Mutating a nanobody against a YlbF family regulator

Our target is a YlbF family regulator from Chloroflexota, possibly just one domain of it: MAHEVLDRAHLEAMLVRLVPGQTPEKALARLLLEEAQRRLIRYRKMDRDFRQKYQVPFETFRERMLEMALSFEEEQDYFDWEMAVTGIEEMLKAIEELGSFDLL

Our starting binder is a 119-residue nanobody: QVQLVESGGGLVQAGGSLRLSCAASGSISGGPKMGWYRQAPGKQRELVATIIRSGDTIYADSVKGRFTISRDNAKNTVYLQMNSLKPEDTAVYYCRHLVLEGRPTKKYWGQGTQVTVSS

A model of the two together, with the target as the first chain:
């Protein structure tokens, strides 16, 4: 199968098809908002699961990481958990910014 | 950018000794947590020894009394002196360095050095 070149016209047509009744710009903003919301849900689940696993808030677990020898698994969990906590903040900011773009 | 290079691995008879070195290149690391991990075939990577933020050293139970971790801040290098080696110590040994300033915390791994202890 031949590879088609993706250009602006194709992207705009796809955006309108996926989010009918919107300009391509608003369609893109809506899709980005939905992706940010999906990622926020995943990051919150990760944060909740790690809180349940370790029975402490992230900041307490970070102190353990800095001051103690953790197992390899615990160090991996720290980095995954840090990504989730950071990701929550980043997604909330993105959602607020994208929501303001939708104002009429 | 920090790059870590391990050296000093090799083949040694049981009861022998090896000294591993891990040199950091690039930006000077001020990170207070440096360590050695190892991974035997078919097993998970495990902690061997670490220097924590306070400067204290911590060892896995399996190596206490036989291995010594140390560092030379002027050379930006961490060492693992391994004495009384056993066949069970056979593994790839990895240096790990954490940069603890700010968030996110940054983690660097070396590419590993093979240690083989024959009986």
């Amino acid at each position: 199968m031949a590879h088609e070149v993706l250009d602006r016209a194709h992207l705009e047509a796809m955006l309108v098809r996926l989010v009918p009744g919107q300009t391509p710009e608003k369609a893109l903003a809506r899709l980005l908002l939905e992706e940010a919301q999906r990622r926020l849900i995943r990051y919150r689940k990760m944060d909740r699961d790690f809180r349940q696993k370790y029975q402490v808030p992230f900041e307490t677990f970070r102190e353990r990481m800095l001051e103690m020898a953790l197992s390899f698994e615990e160090e991996q969990d720290y980095f995954d958990w840090e990504m989730a906590v950071t990701g929550i903040e980043e997604m909330l900011k993105a959602i607020e910014e994208l929501g303001s773009f939708d104002l009429l | 950018q920090v790059q870590l290079v391990e050296s000093g691995g090799g083949l040694v008879q049981a009861g022998g000794s090896l000294r591993l070195s891990c040199a950091a290149s690039g930006s000077i690391s001020g990170g207070p947590k440096m360590g050695w991990y190892r991974q035997a075939p078919g097993k998970q990577r495990e902690l061997v020894a670490t220097i924590i933020r306070s400067g204290d050293t911590i060892y896995a139970d399996s190596v206490k009394g036989r291995f010594t971790i140390s560092r030379d801040n002027a050379k930006n290098t961490v060492y693992l002196q391994m004495n009384s080696l056993k066949p069970e110590d056979t593994a790839v040994y990895y240096c790990r360095h954490l940069v603890l300033e700010g968030r996110p915390t940054k983690k660097y791994w070396g590419q590993g050095t093979q240690v083989t202890v024959s009986s």

The site is mostly helical, with a loop carrying target Met68 and Ala69. It mixes hydrophobic side chains, including Met65, Leu66, Phe72 and Phe79, with charged ones, including Arg62, Glu67, Glu75 and Glu82. The binder's CDR2 lies against the loop, while CDR3 lies along the helices. Numbering is sequential along each chain, with no antibody scheme.

Every structure and binding verdict here is computed, not measured. We compare each variant with the reference, the best design so far.

1. The modeled complex suggests that Arg96 to Asn with Thr105 to Asp leaves binding about unchanged. In CDR3, position 96 trades its salt bridge to target Glu75 for a hydrogen bond. Asp105 gains a salt bridge to target Arg62 but brings negative charge close to Glu82. These effects may cancel, and we keep the starting design.

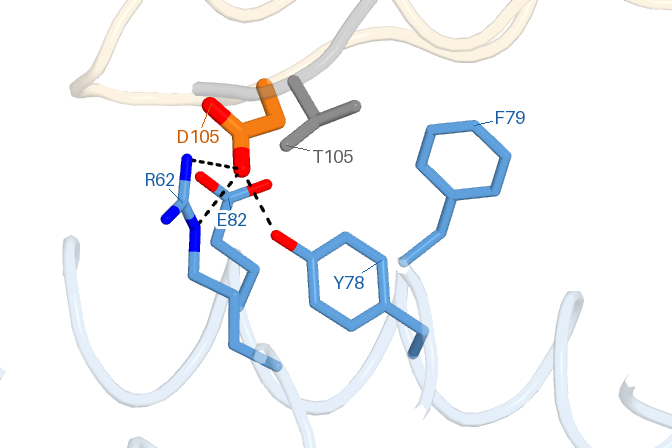
Thr105 to Asp beside target Arg62, Tyr78 and Glu82, with the old side chain gray, the new one orange and target residues blue. Only one of the repeated predictions is pictured each time, with dashes for its possible hydrogen bonds; the text counts only contacts that most of the models share.

2. The way I see it, Ile52 to Pro with Arg103 to His is a predicted non-event for binding. In CDR2, proline gives up isoleucine's packing against target Met68. His103 loses the salt bridge to target Glu59 but no longer holds a full positive charge beside Arg62, plausibly an even trade. Neither mutation is kept.

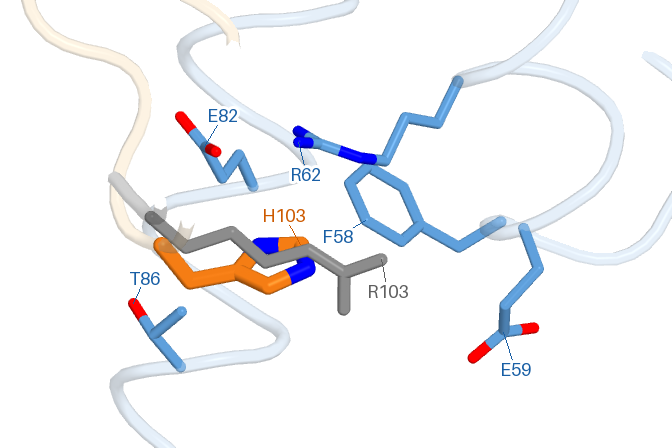
Arg103 to His near target Glu59 and Arg62.

3. Consider Ile52 to Thr. Relative to the reference, predicted affinity is raised. Isoleucine rests only on target Met68, whereas threonine also meets Glu67 and Ala69, and binder Asp56 gains a hydrogen bond to the Ala69 backbone. The smaller branched side chain probably lets CDR2 settle against the loop. This becomes the reference.

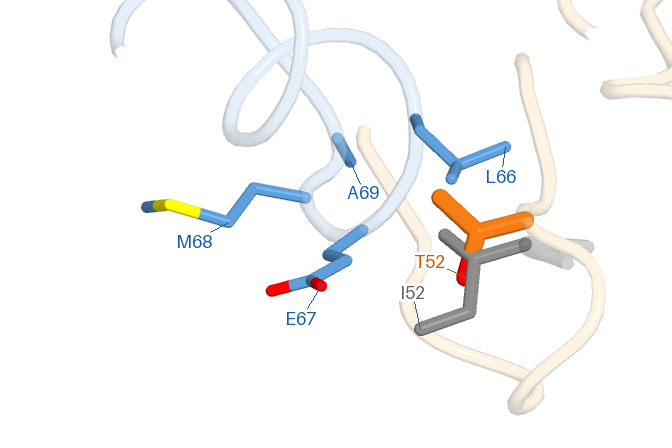
Ile52 to Thr beside target Glu67, Met68 and Ala69.

4. With Lys33 to Ile and Leu98 to Glu, the predicted grip is far looser than before. No reliable pose emerges, so we reason from the old contacts. Lys33, in CDR1, hydrogen-bonds to the backbone of target Met65 and Met68 and pairs with Glu75, which isoleucine cannot do. Leu98, in CDR3, leans on target Phe79, an unwelcoming place for a charge. Either mutation could be responsible, and both are dropped.

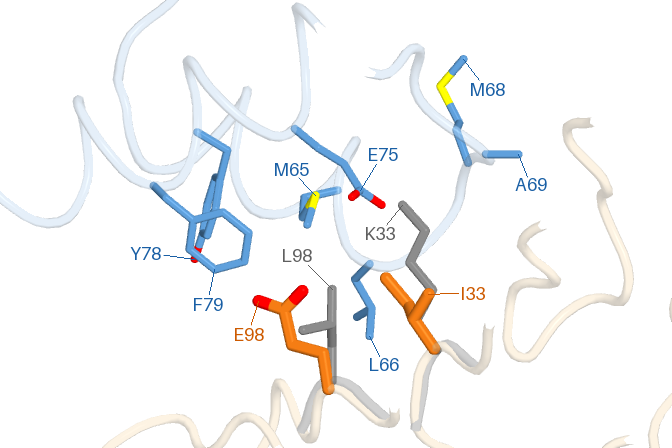
Lys33 to Ile and Leu98 to Glu, laid onto the earlier pose, near target Met65, Met68, Glu75 and Phe79.

5. Put simply, Arg103 to Phe is expected to make this binder stick about as before. The ring preserves contact with target Phe58 and Arg62 and extends it to Glu82 and Thr86. Added packing and relief from like charge seem to offset the lost Glu59 salt bridge. The reference stays.

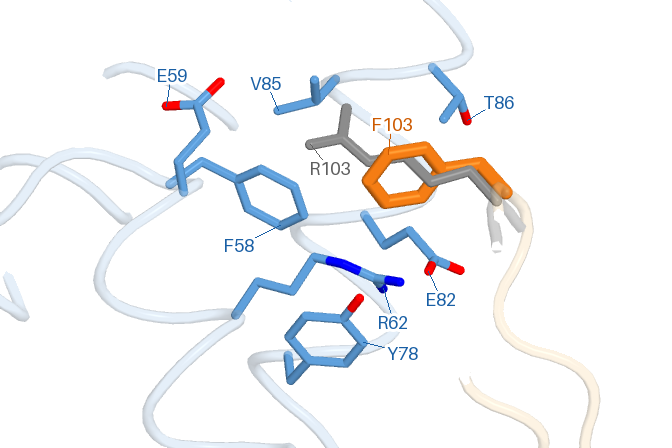
Arg103 to Phe among target Phe58, Arg62, Glu82 and Thr86.

6. The modeled complex suggests that Thr105 to Arg loosens binding. Threonine hydrogen-bonds to target Arg62, Tyr78 and Glu82 and touches Phe79, while the variant cannot be placed with confidence. Arginine may be too long here, or be repelled by target Arg62. We leave it behind.

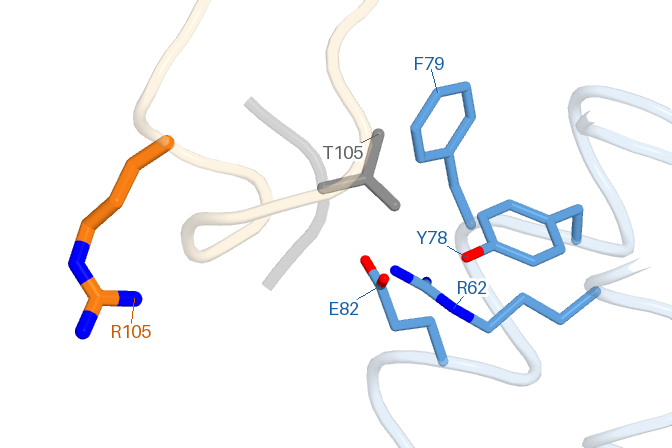
Thr105 to Arg, laid onto the earlier pose, near target Arg62, Tyr78 and Glu82.

7. As I read the prediction, Thr52 to Asn is a loss for binding. Asparagine only grazes target Glu67, and both the packing along the loop and binder Asp56's hydrogen bond disappear. That suggests threonine's shape matters more than polarity alone. Thr52 stays.

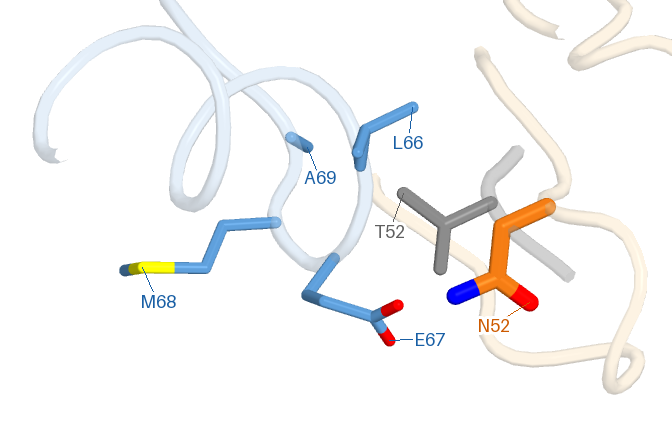
Thr52 to Asn beside target Glu67, Met68 and Ala69.

8. Consider Thr105 to Leu. The computed affinity rises above that of the reference. Leucine gives up threonine's side-chain hydrogen bonds but nestles among target Met65, Leu66, Tyr78 and Phe79, keeping the backbone hydrogen bond to Glu82. Binder Pro32 and Lys33 also gain packing. Covering this hydrophobic patch appears to be worth more than the polar contacts, and Leu105 joins the reference.

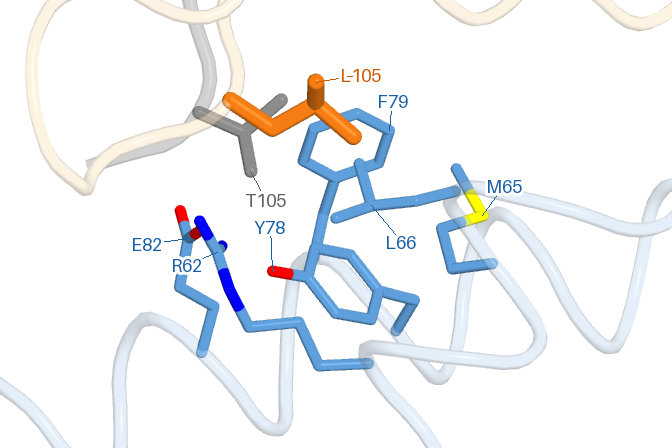
Thr105 to Leu among target Met65, Leu66, Tyr78 and Phe79.

9. With Arg96 to Asn and Leu105 to Phe, the modeled grip is much looser. The variant has no trustworthy pose. It removes the charge that pairs with target Glu75 and puts a rigid ring where leucine fits. Asn96 is tolerated in variant 1, so I suspect crowding at 105, though neither mutation is tested alone. The reference stands.

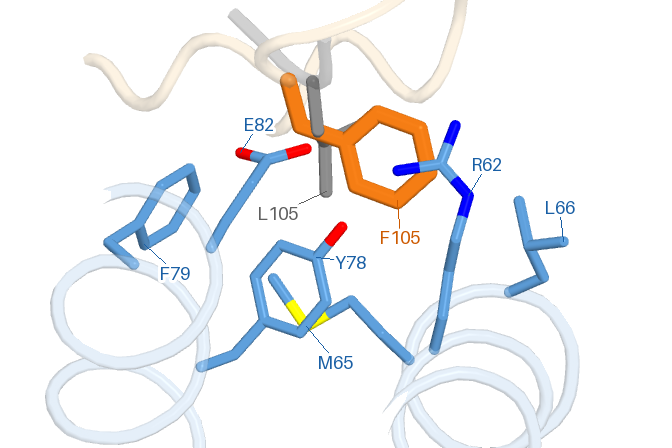
Leu105 to Phe near target Met65, Leu66, Tyr78 and Phe79.

10. Put simply, Thr57 to Val, Arg96 to Phe, Arg103 to Ser and Pro104 to His together make the binder stick less tightly in the prediction. Position 57, in CDR2, remains peripheral, and His104 gains packing on target Glu82 and Thr86. But Phe96 loses touch with target Glu75, and Ser103 retains only a backbone hydrogen bond to Arg62. The lost salt bridges may outweigh the gain. None is kept.

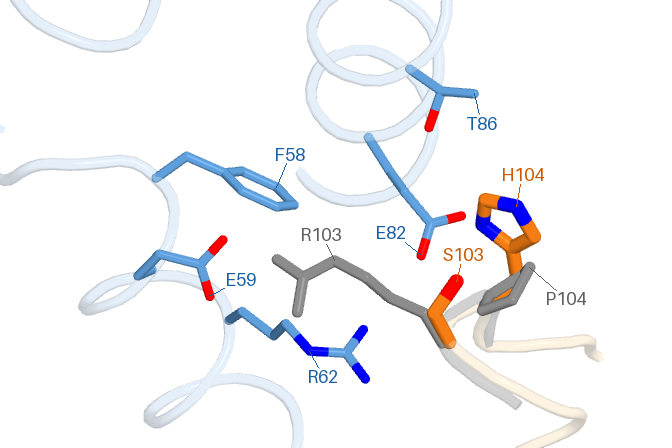
Arg103 to Ser and Pro104 to His near target Arg62, Glu82 and Thr86.

11. The modeled complex suggests that Arg103 to Phe with Pro104 to Phe tightens binding. Phe103 lies against target Phe58, Arg62 and Thr86, while Phe104 covers Glu82 and Thr86, a surface proline hardly reaches. Phe103 alone is neutral in variant 5, so the gain may come from Phe104 or from the pairing, now alongside Leu105. Both enter the reference.

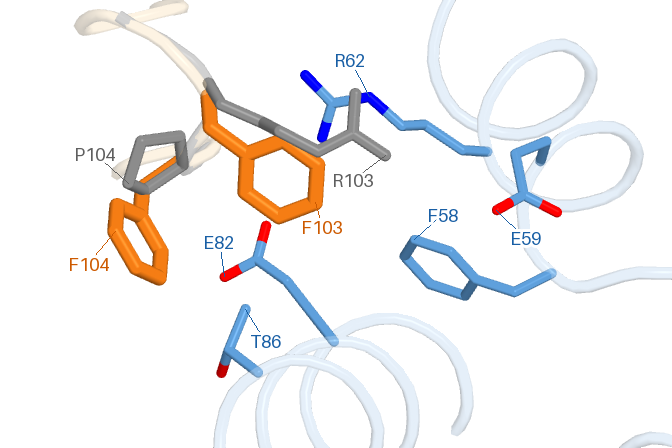
Arg103 to Phe and Pro104 to Phe near target Phe58, Arg62, Glu82 and Thr86.

12. The way I see it, combining Ile58 to Phe, Leu98 to Pro, Phe103 to Tyr and Lys107 to Arg is a large predicted loss. Binder Ile58 normally rests on target Ala69 and Leu70, and Lys107 on Phe79, but here the pose is uncertain. Leu98 makes little contact in the reference, yet proline could distort CDR3. We cannot single out a cause, and all are discarded.

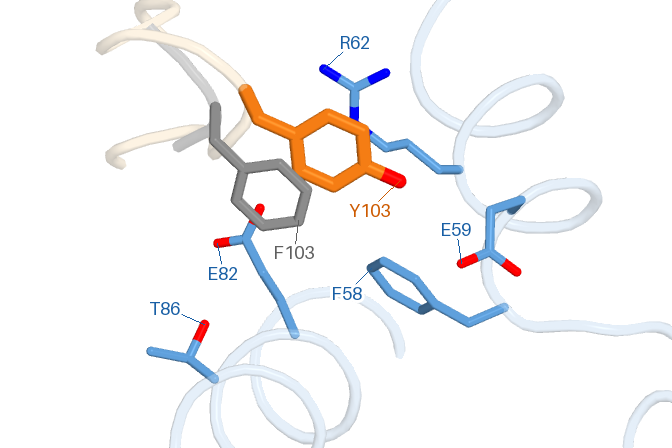
Phe103 to Tyr near target Phe58, Arg62 and Thr86.

13. Consider Ser54 to Phe. Predicted affinity falls sharply. Serine merely brushes target Glu67, whereas the ring presses against it, and binder Arg53 gains a salt bridge there. However, binder Thr52 and Asp56 lose hold of target Ala69, and binder Pro32 leaves Leu66. The extra bulk probably shifts CDR2 out of place. Ser54 stays.

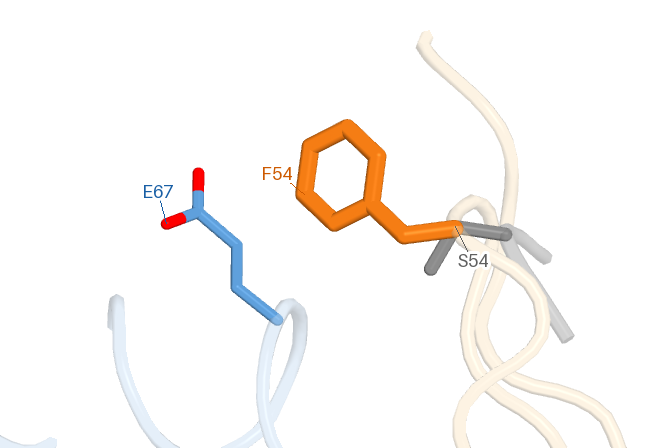
Ser54 to Phe beside target Glu67.

14. With Pro32 to Ile, Thr52 to Arg, Ile58 to Gln and Leu105 to Phe, the predicted grip is far looser. Ile32 loses target Leu66, and Gln58 gives up packing on Ala69 and Leu70. Arg52 reaches the target's Glu67 backbone but leaves Ala69. Phe105 covers leucine's patch without the backbone hydrogen bond to target Glu82, and binder Lys33 loses its bonds to the target backbone. The damage looks widespread, and we keep the reference.

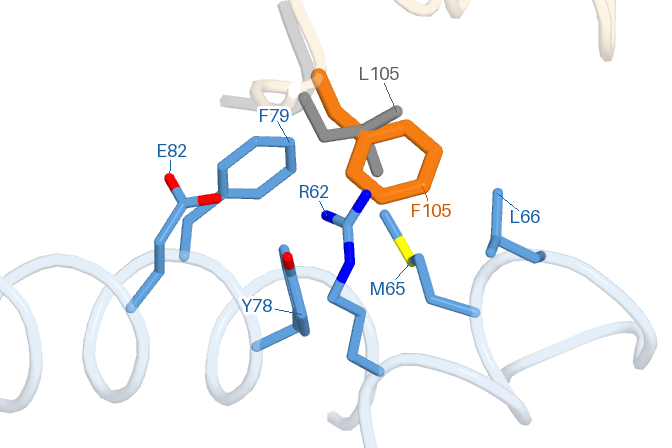
Leu105 to Phe among target Met65, Leu66, Tyr78 and Phe79.

15. Put simply, Gly31 to Ser, Asp56 to Phe, Thr57 to Met and Lys107 to Ile together are expected to make the binder stick more tightly. Ile107 takes over lysine's contact with target Phe79, a natural hydrophobic match. Ser31 and Met57 make no lasting contact, and Phe56 forfeits the hydrogen bond to target Ala69. Binder Thr52 and Arg53 gain polar bonds to target Glu67, Glu63 and the Leu66 backbone, while binder Lys33 and Tyr37 let go of Glu75. These mixed changes do not clearly explain the gain. All four mutations are carried forward.

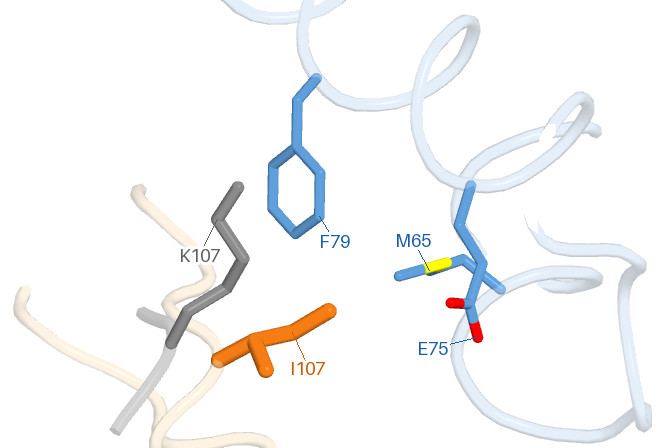
Lys107 to Ile near target Met65, Glu75 and Phe79.

16. The modeled complex suggests that Arg96 to His greatly loosens binding. Shorter and mostly uncharged, histidine scarcely reaches target Glu75, and the newly gained bonds from binder Thr52 and Arg53 vanish too. Asn96 still hydrogen-bonds to that glutamate in variant 1, so leaving it without a partner may be the real cost. Arg96 stays.

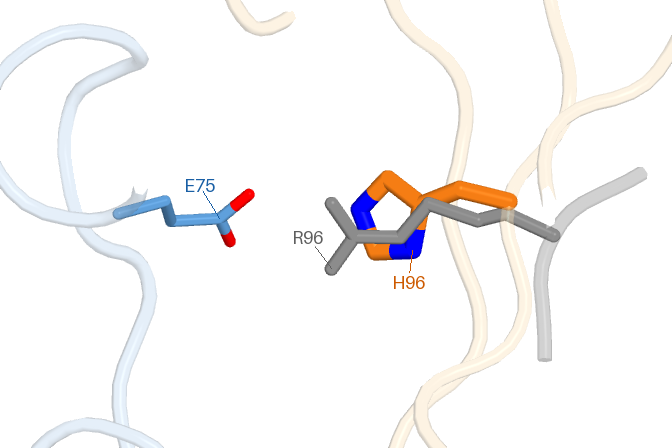
Arg96 to His beside target Glu75.

The best design is variant 15, predicted to bind far better than the start, with a confidently modeled interface. Its mutations give it Ser31, Thr52, Phe56, Met57, Phe103, Phe104, Leu105 and Ile107.

Here is its sequence: QVQLVESGGGLVQAGGSLRLSCAASGSISGSPKMGWYRQAPGKQRELVATITRSGFMIYADSVKGRFTISRDNAKNTVYLQMNSLKPEDTAVYYCRHLVLEGFFLKIYWGQGTQVTVSS

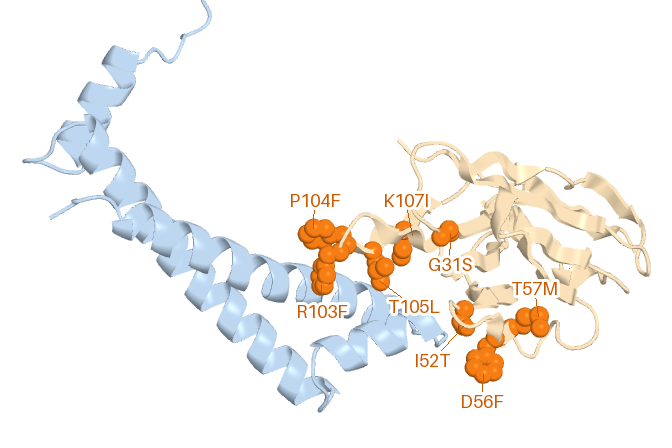
The final complex, with the target pale blue, the binder pale orange and side chains that differ from the start as orange spheres.

So what does this target want? The predictions favor hydrophobic CDR3 side chains along its helices: leucine at binder position 105 against target Leu66 and Tyr78, and phenylalanines together at 103 and 104 around target Thr86. Leu98 and Ile107 extend that surface, though neither is tested alone, and framework Tyr37 and Trp109 cover target Phe72.

They also favor polar anchors: binder Arg96 facing target Glu75, binder Lys33 bonding to the target backbone, and binder Arg53 pairing with target Glu63 and Glu67. Against the target loop, they prefer compact side chains, threonine at binder position 52 and serine at 54.

They argue against asparagine at 52, a bulky ring at 54, histidine at 96 and arginine at 105. Phenylalanine at 105, and glutamate or proline at 98, are suspect too, although they appear only alongside other mutations.